# Minibinder mutations at the surface of GreA

Target, transcription elongation factor GreA from Clostridiaceae: MKNTILTPSGVAKLEEELELRTGEKRKEITAAIKEAKGHGDLSENAEYDAAKDDEATNNDRVIKIQELLRSCTVVEDYSNDEHLGLGGEADIKFLDTDDIEKVCLVSTVETDPELMNISIESPLGMAIYKKSLGDKCIVLAPEGNYEVTIEKIY

Starting design, an 84-residue minibinder: RVLARLRLLVAVMGADATMFTRVEDGFLHARFVFPPGEREFERQIFRTAVRIAGRNSTVRERIEDGRVIIDVRKRVPASFLRSR

The site on GreA has a hydrophobic patch (Phe94, Val103, Met116, Ile118 and Leu124), bordered by the acidic Asp96, Asp99 and Glu101 and by a loop carrying Pro113 and Glu114. The binder's first helix lies across the patch, and its second helix rests against Pro113. All structures and changes in binding described here are computed predictions, not measurements.

Each design is made from the current lead and compared with it. Mutated residues belong to the binder, and the residues they contact belong to GreA.

## Design 1: V12Y and Q44H

Val12, in the first helix, packs against Pro113, Met116 and Ile118 and makes a backbone hydrogen bond to Thr111. Gln44, in the second helix, rests on Pro113. With tyrosine and histidine in their places, the design ranks worse than the start, which remains the lead.

His44 still meets Pro113. Tyr12 lies along Thr111, Asp112 and Pro113, but loses Met116, Ile118 and the hydrogen bond. The binder's Phe41 and Ile45 also lose Pro113. The ring may be too large for the valine's space, although the histidine could share the blame.

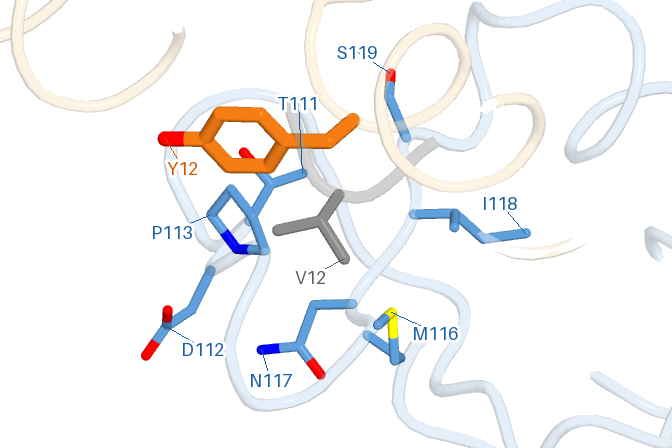
V12Y beside GreA's Thr111, Pro113, Met116 and Ile118, with the old side chain gray, the new one orange and target residues blue. Only one of the repeated predictions is pictured each time, with dashes for its possible hydrogen bonds; the description keeps to bonds found in a majority of the models.

## Design 2: A11I and R84Y

Ala11, in the first helix, touches Ile118 and Leu124 while its backbone hydrogen-bonds to that of Ser119. Arg84, at the C-terminus, has no steady contact. The pair scores far below the lead and is dropped.

No reliable pose is predicted. Position 11 is the likelier cause, since a backbone held so close to GreA probably leaves little room for a branched side chain.

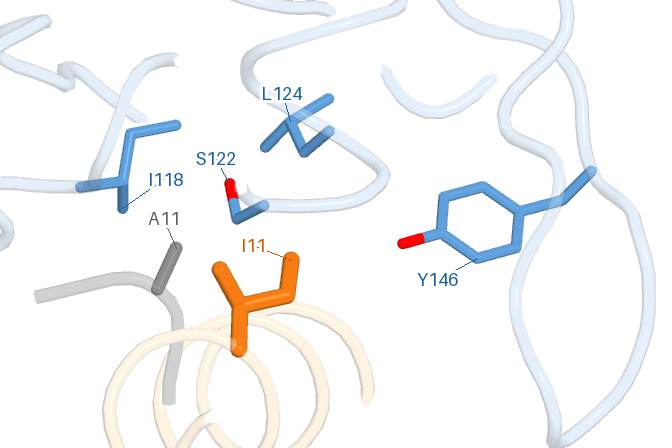
A11I with GreA's Ile118, Ser122, Leu124 and Tyr146.

## Design 3: A4K and Q44L

Ala4, early in the first helix, packs against Phe94 and Asp99, and Gln44 lies on Pro113. Lysine and leucine here come out far behind in the prediction, leaving the lead unchanged.

The binder has no convincing placement. Lysine might seem suited to the nearby acids and leucine to a proline ring, so simple chemical matching does not explain this result, and either mutation could be responsible.

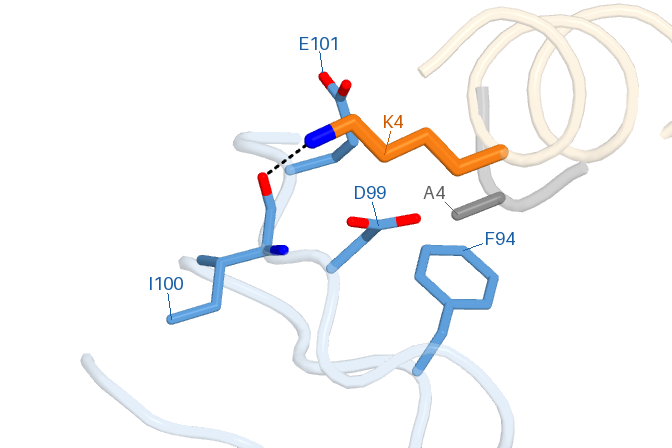
A4K with GreA's Phe94, Asp99, Ile100 and Glu101.

## Design 4: A15P and F20R

Ala15, in the loop after the first helix, packs against Glu121. Phe20, in the first strand, only grazes Glu143. This design ranks better and becomes the current lead, carrying both mutations forward.

Pro15 and Arg20 make the same contacts as their predecessors, so the contacts offer no explanation. Proline may stiffen the loop, or arginine may suit GreA's acidic surface, but the two effects cannot be separated.

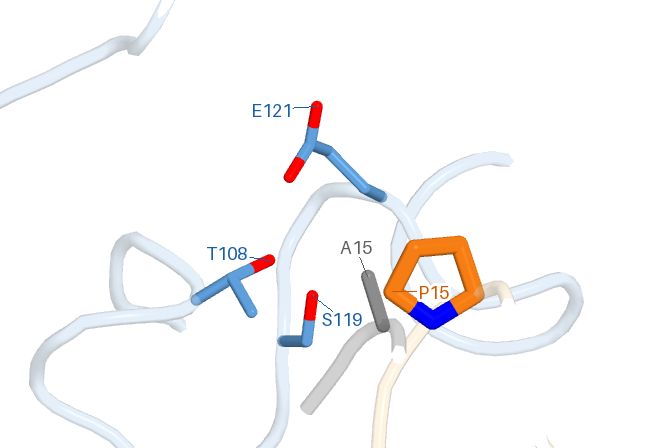
A15P with GreA's Thr108, Ser119 and Glu121.

## Design 5: R1L and P15A

The N-terminal Arg1 makes a backbone hydrogen bond to Asp99 and a salt bridge with Glu101, while Pro15 touches Glu121. The design ranks about level with the current lead, which is retained.

Leu1 keeps the hydrogen bond but cannot form the salt bridge, and Ala15 still reaches Glu121. Unless the two mutations offset each other, neither that salt bridge nor the proline is essential.

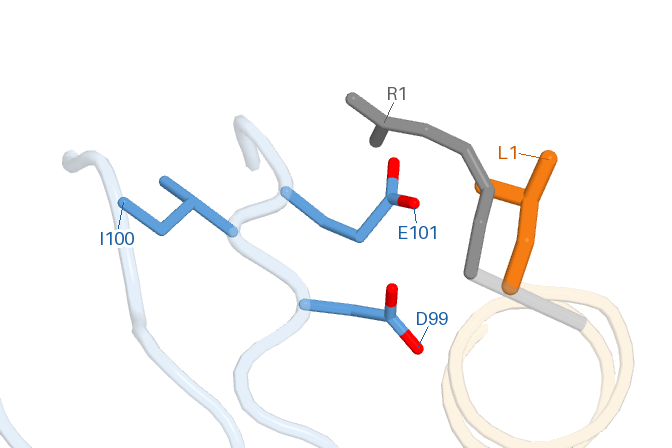
R1L with GreA's Asp99, Ile100 and Glu101.

## Design 6: V2L

Val2, at the start of the first helix, has no lasting contact with GreA. Leucine in its place comes out ahead in the prediction, and this design takes over as the lead.

Leu2 makes no steady contact either. The one addition is elsewhere, where the binder's Glu38 packs against GreA's Arg61. Leucine favors a helix more than valine does, so the benefit may come from steadying the binder itself.

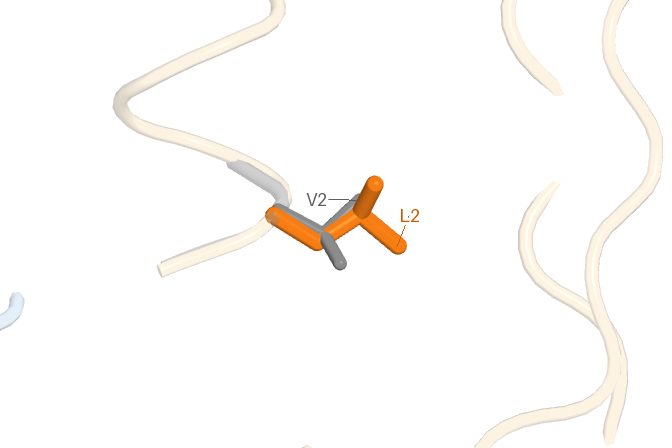
V2L, with no GreA residue near enough to be drawn.

## Design 7: P15F and R20Y

Pro15 sits against Glu121, and Arg20 brushes Pro142 and Glu143. With aromatic residues at both positions, the design scores below the current lead and is set aside.

Phe15 keeps Glu121 and also reaches GreA's Lys2. Tyr20 has no steady partner, and the binder's Glu38 no longer packs on Arg61. A large hydrophobic ring may be a poor match for the charged surroundings of position 15, though the tyrosine could also contribute.

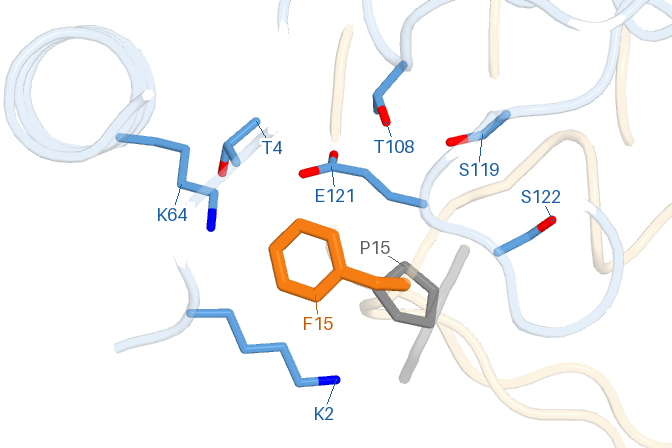
P15F with nearby GreA residues, including Lys2, Thr108, Ser119 and Glu121.

## Design 8: R20N and Q44N

Arg20 lightly touches Pro142 and Glu143, and Gln44 packs on Pro113. Asparagine at both positions leaves the ranking essentially unchanged, and the lead stays.

Asn20 has no regular contact, while Asn44 still meets Pro113. The arginine's glancing contacts appear dispensable, and a shorter polar side chain seems sufficient at position 44.

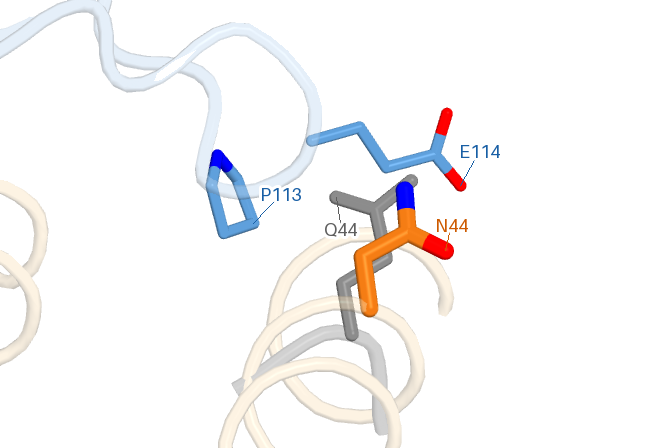
Q44N with GreA's Pro113 and Glu114.

## Design 9: V12N

In the current lead, Val12 packs against Asp112, Pro113, Met116 and Ile118, with its backbone hydrogen-bonded to Thr111. Asparagine here ranks worse, so valine stays.

Asn12 keeps Thr111 and Pro113 and adds hydrogen bonds to the Asp112 backbone and to both the backbone and side chain of Asn117. Like Tyr12, however, it loses Met116 and Ile118. Hydrogen bonds that merely replace bonds to water gain little, and these probably cannot repay the lost hydrophobic packing.

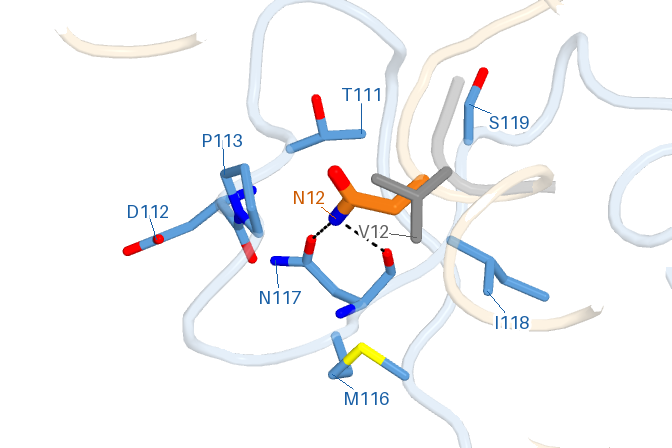
V12N with GreA's loop from Thr111 toward Ser119, including Asp112, Met116, Asn117 and Ile118.

## Design 10: A4S, A11I, V12F and P15A

Ala4 touches Phe94 and Asp99, Ala11 sits on Ile118 and Leu124, Val12 fits between Pro113, Met116 and Ile118, and Pro15 meets Glu121. The four mutations together score far below the lead, and none is kept.

The prediction finds no dependable binding pose. Enlarging the neighboring positions 11 and 12 plausibly crowds the center of the interface, in line with the earlier A11I and V12Y designs, but no single cause is established.

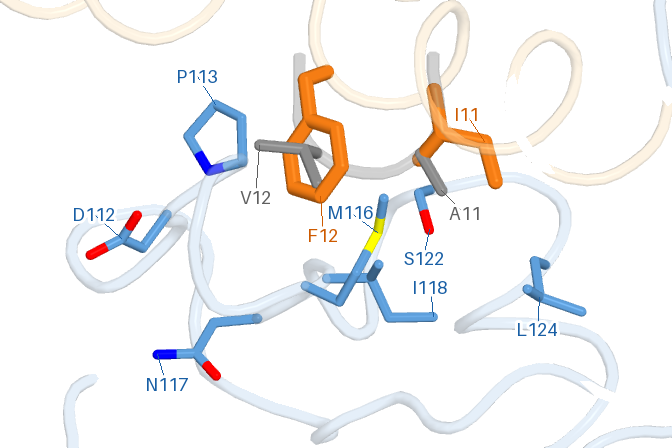
V12F and A11I with GreA residues including Pro113, Met116, Ile118 and Leu124.

## Design 11: R1N, A11M, V12N and T48Y

Arg1 engages Asp99 and Glu101, Ala11 and Val12 both touch Ile118, and Thr48, in the second helix, rests on Pro113. This combination comes out far behind in the prediction, and the lead holds.

No trustworthy pose emerges. V12N is already unfavorable alone, and methionine at 11 or tyrosine at 48 may add more bulk than the interface can take.

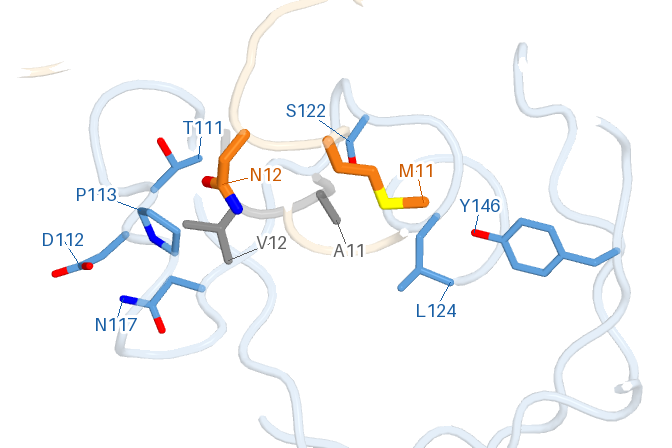
V12N and A11M with GreA residues including Thr111, Pro113, Asn117, Leu124 and Tyr146.

## Design 12: L3I, R5H, A11V and Q44N

In the first helix, Leu3 skims Thr97, Arg5 forms a salt bridge with Glu101, and Ala11 lies against Ile118, Leu124 and Ser119. Gln44 contacts Pro113. The design ranks far worse than the current lead and is not carried forward.

Its placement on GreA is uncertain. Q44N was tolerated earlier, which points toward the first helix. Even valine may be too big at position 11, although losing the Arg5 salt bridge could also matter.

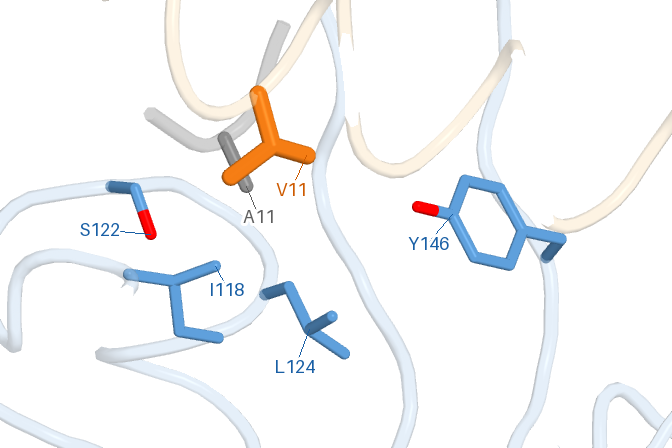
A11V with GreA's Ile118, Ser122, Leu124 and Tyr146.

## Design 13: R1Q, A4E, E38D and Q44S

Arg1 contacts Asp99 and Glu101, Ala4 packs on Phe94 and Asp99, and Gln44 meets Pro113. Glu38, in a loop, forms salt bridges with Arg21 and Arg61 but also lies near GreA's Glu17. The design scores above the current lead and replaces it, with all four mutations retained.

Gln1 gives up the salt bridge, keeps the backbone hydrogen bond and packs on Asp99. Glu4 keeps the alanine's partners and adds packing and a hydrogen bond with Thr97, despite the like charges of nearby Asp96 and Asp99. Asp38 loses both salt bridges and barely reaches Arg21, but is no longer close to Glu17. Ser44 stays on Pro113, and the binder's Leu8 loses Phe94.

The closer fit around Thr97 and Asp99 may outweigh the lost salt bridges, though no one mutation can be credited.

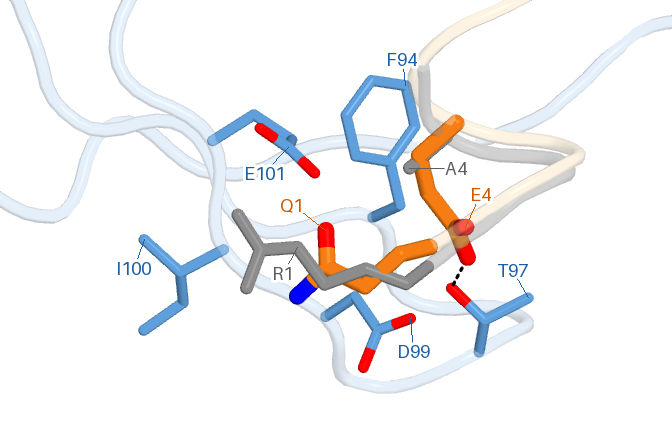
A4E and R1Q with GreA's Phe94, Thr97, Asp99, Ile100 and Glu101.

## Design 14: P15L

Pro15 still packs against Glu121 in the current lead. Changing it to leucine puts the design behind in the prediction, so proline remains.

Leu15 also touches Glu121. Elsewhere in the binder, Leu8 regains Phe94 and Val12 loses Asp112, suggesting a small shift of the first helix. Since alanine and proline both serve here, added bulk is a likelier problem than the loss of proline's rigidity.

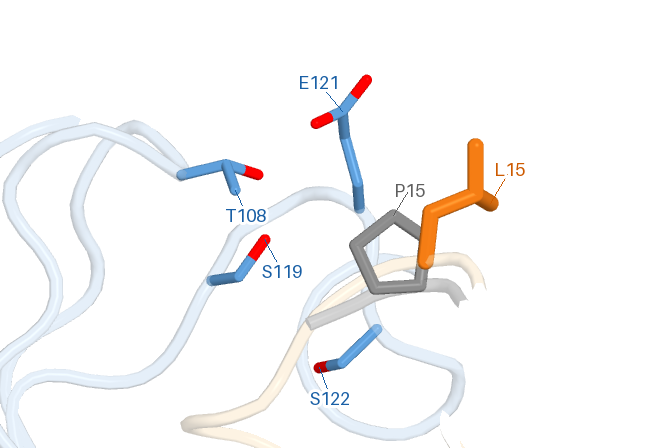
P15L with GreA's Thr108, Ser119, Glu121 and Ser122.

## Design 15: L8M and F41T

Leu8, in the middle of the first helix, packs against Glu101, Val103 and Met116. Phe41, in the second helix, lies on Pro113. This pair ranks far worse, and the lead is unchanged.

Met8 keeps all three partners, whereas Thr41 has no steady contact. The binder's Leu9 and Ile52 now reach Met116, apparently without compensating. Aromatic rings pack well against proline, so losing Phe41 is the more visible cost, though the more flexible methionine may add to it.

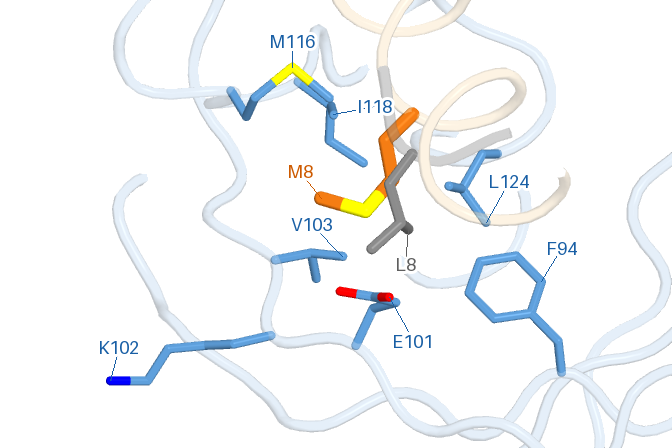
L8M with GreA residues including Phe94, Glu101, Val103 and Met116.

## Design 16: P15Q and S44F

Pro15 touches Glu121, and Ser44 touches Pro113. With glutamine and phenylalanine in these positions, the design scores far below the current lead and is discarded.

No pose is predicted with confidence. Both side chains grow at positions where smaller ones have fared well, so crowding at either is plausible.

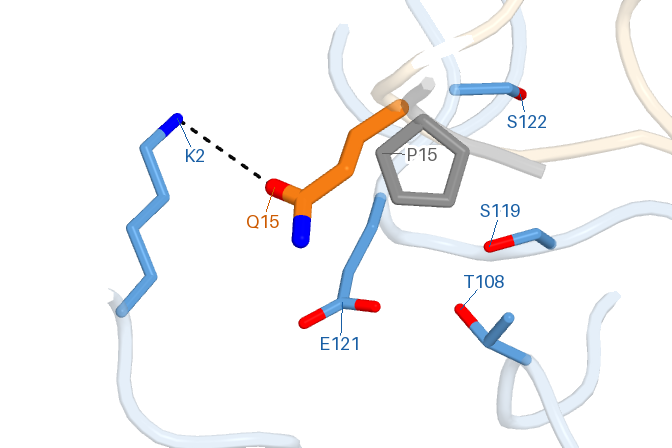
P15Q with GreA's Lys2, Thr108, Ser119, Glu121 and Ser122.

## The final design

The best overall is design 13, carrying R1Q, V2L, A4E, A15P, F20R, E38D and Q44S. It ranks far better than the start, and its interface is predicted with confidence.

Final sequence: QLLERLRLLVAVMGPDATMRTRVEDGFLHARFVFPPGDREFERSIFRTAVRIAGRNSTVRERIEDGRVIIDVRKRVPASFLRSR

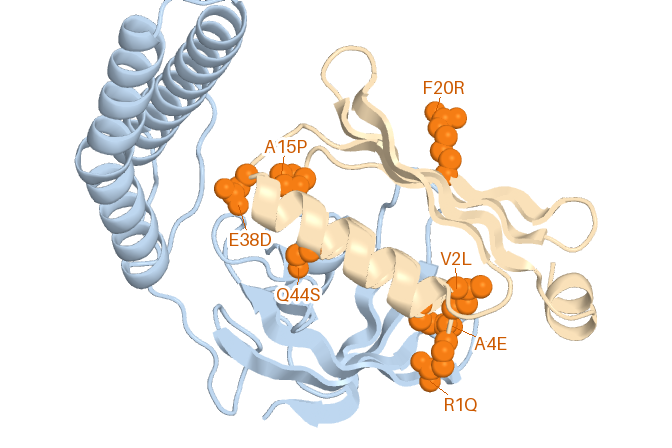
The whole final complex, with GreA pale blue, the binder pale orange and side chains that differ from the start as orange spheres.

## What GreA wants from a binder

The predictions favor a first helix that fits closely into GreA's hydrophobic patch: leucine at binder position 8 against Val103 and Met116, alanine at 11 against Ile118 and Leu124, and valine at 12 against Pro113, Met116 and Ile118. Every design that enlarges position 11 lacks a reliable pose, although each also carries other mutations. Aromatic or polar replacements at 12 fare poorly, even when they add hydrogen bonds.

Around GreA's Pro113, the favored binder keeps Phe41, Ile45 and Thr48, with a modest polar residue such as serine, asparagine or glutamine at 44. Designs with leucine or a ring there fall behind, though always alongside another mutation. Position 15 does best with proline or alanine, and bulkier residues are best avoided.

At the acidic rim, the final binder pairs Arg5 with Glu101, Arg7 with Asp96 and Arg47 with Glu114. These salt bridges are never tested singly, and those from binder positions 1 and 38 appear expendable. Glutamate at binder position 4 is accommodated beside the acids, where it hydrogen-bonds to Thr97, and helix-forming leucine at 2 helps without a steady contact. Overall, the predictions favor preserving the compact hydrophobic center and making changes at the edges.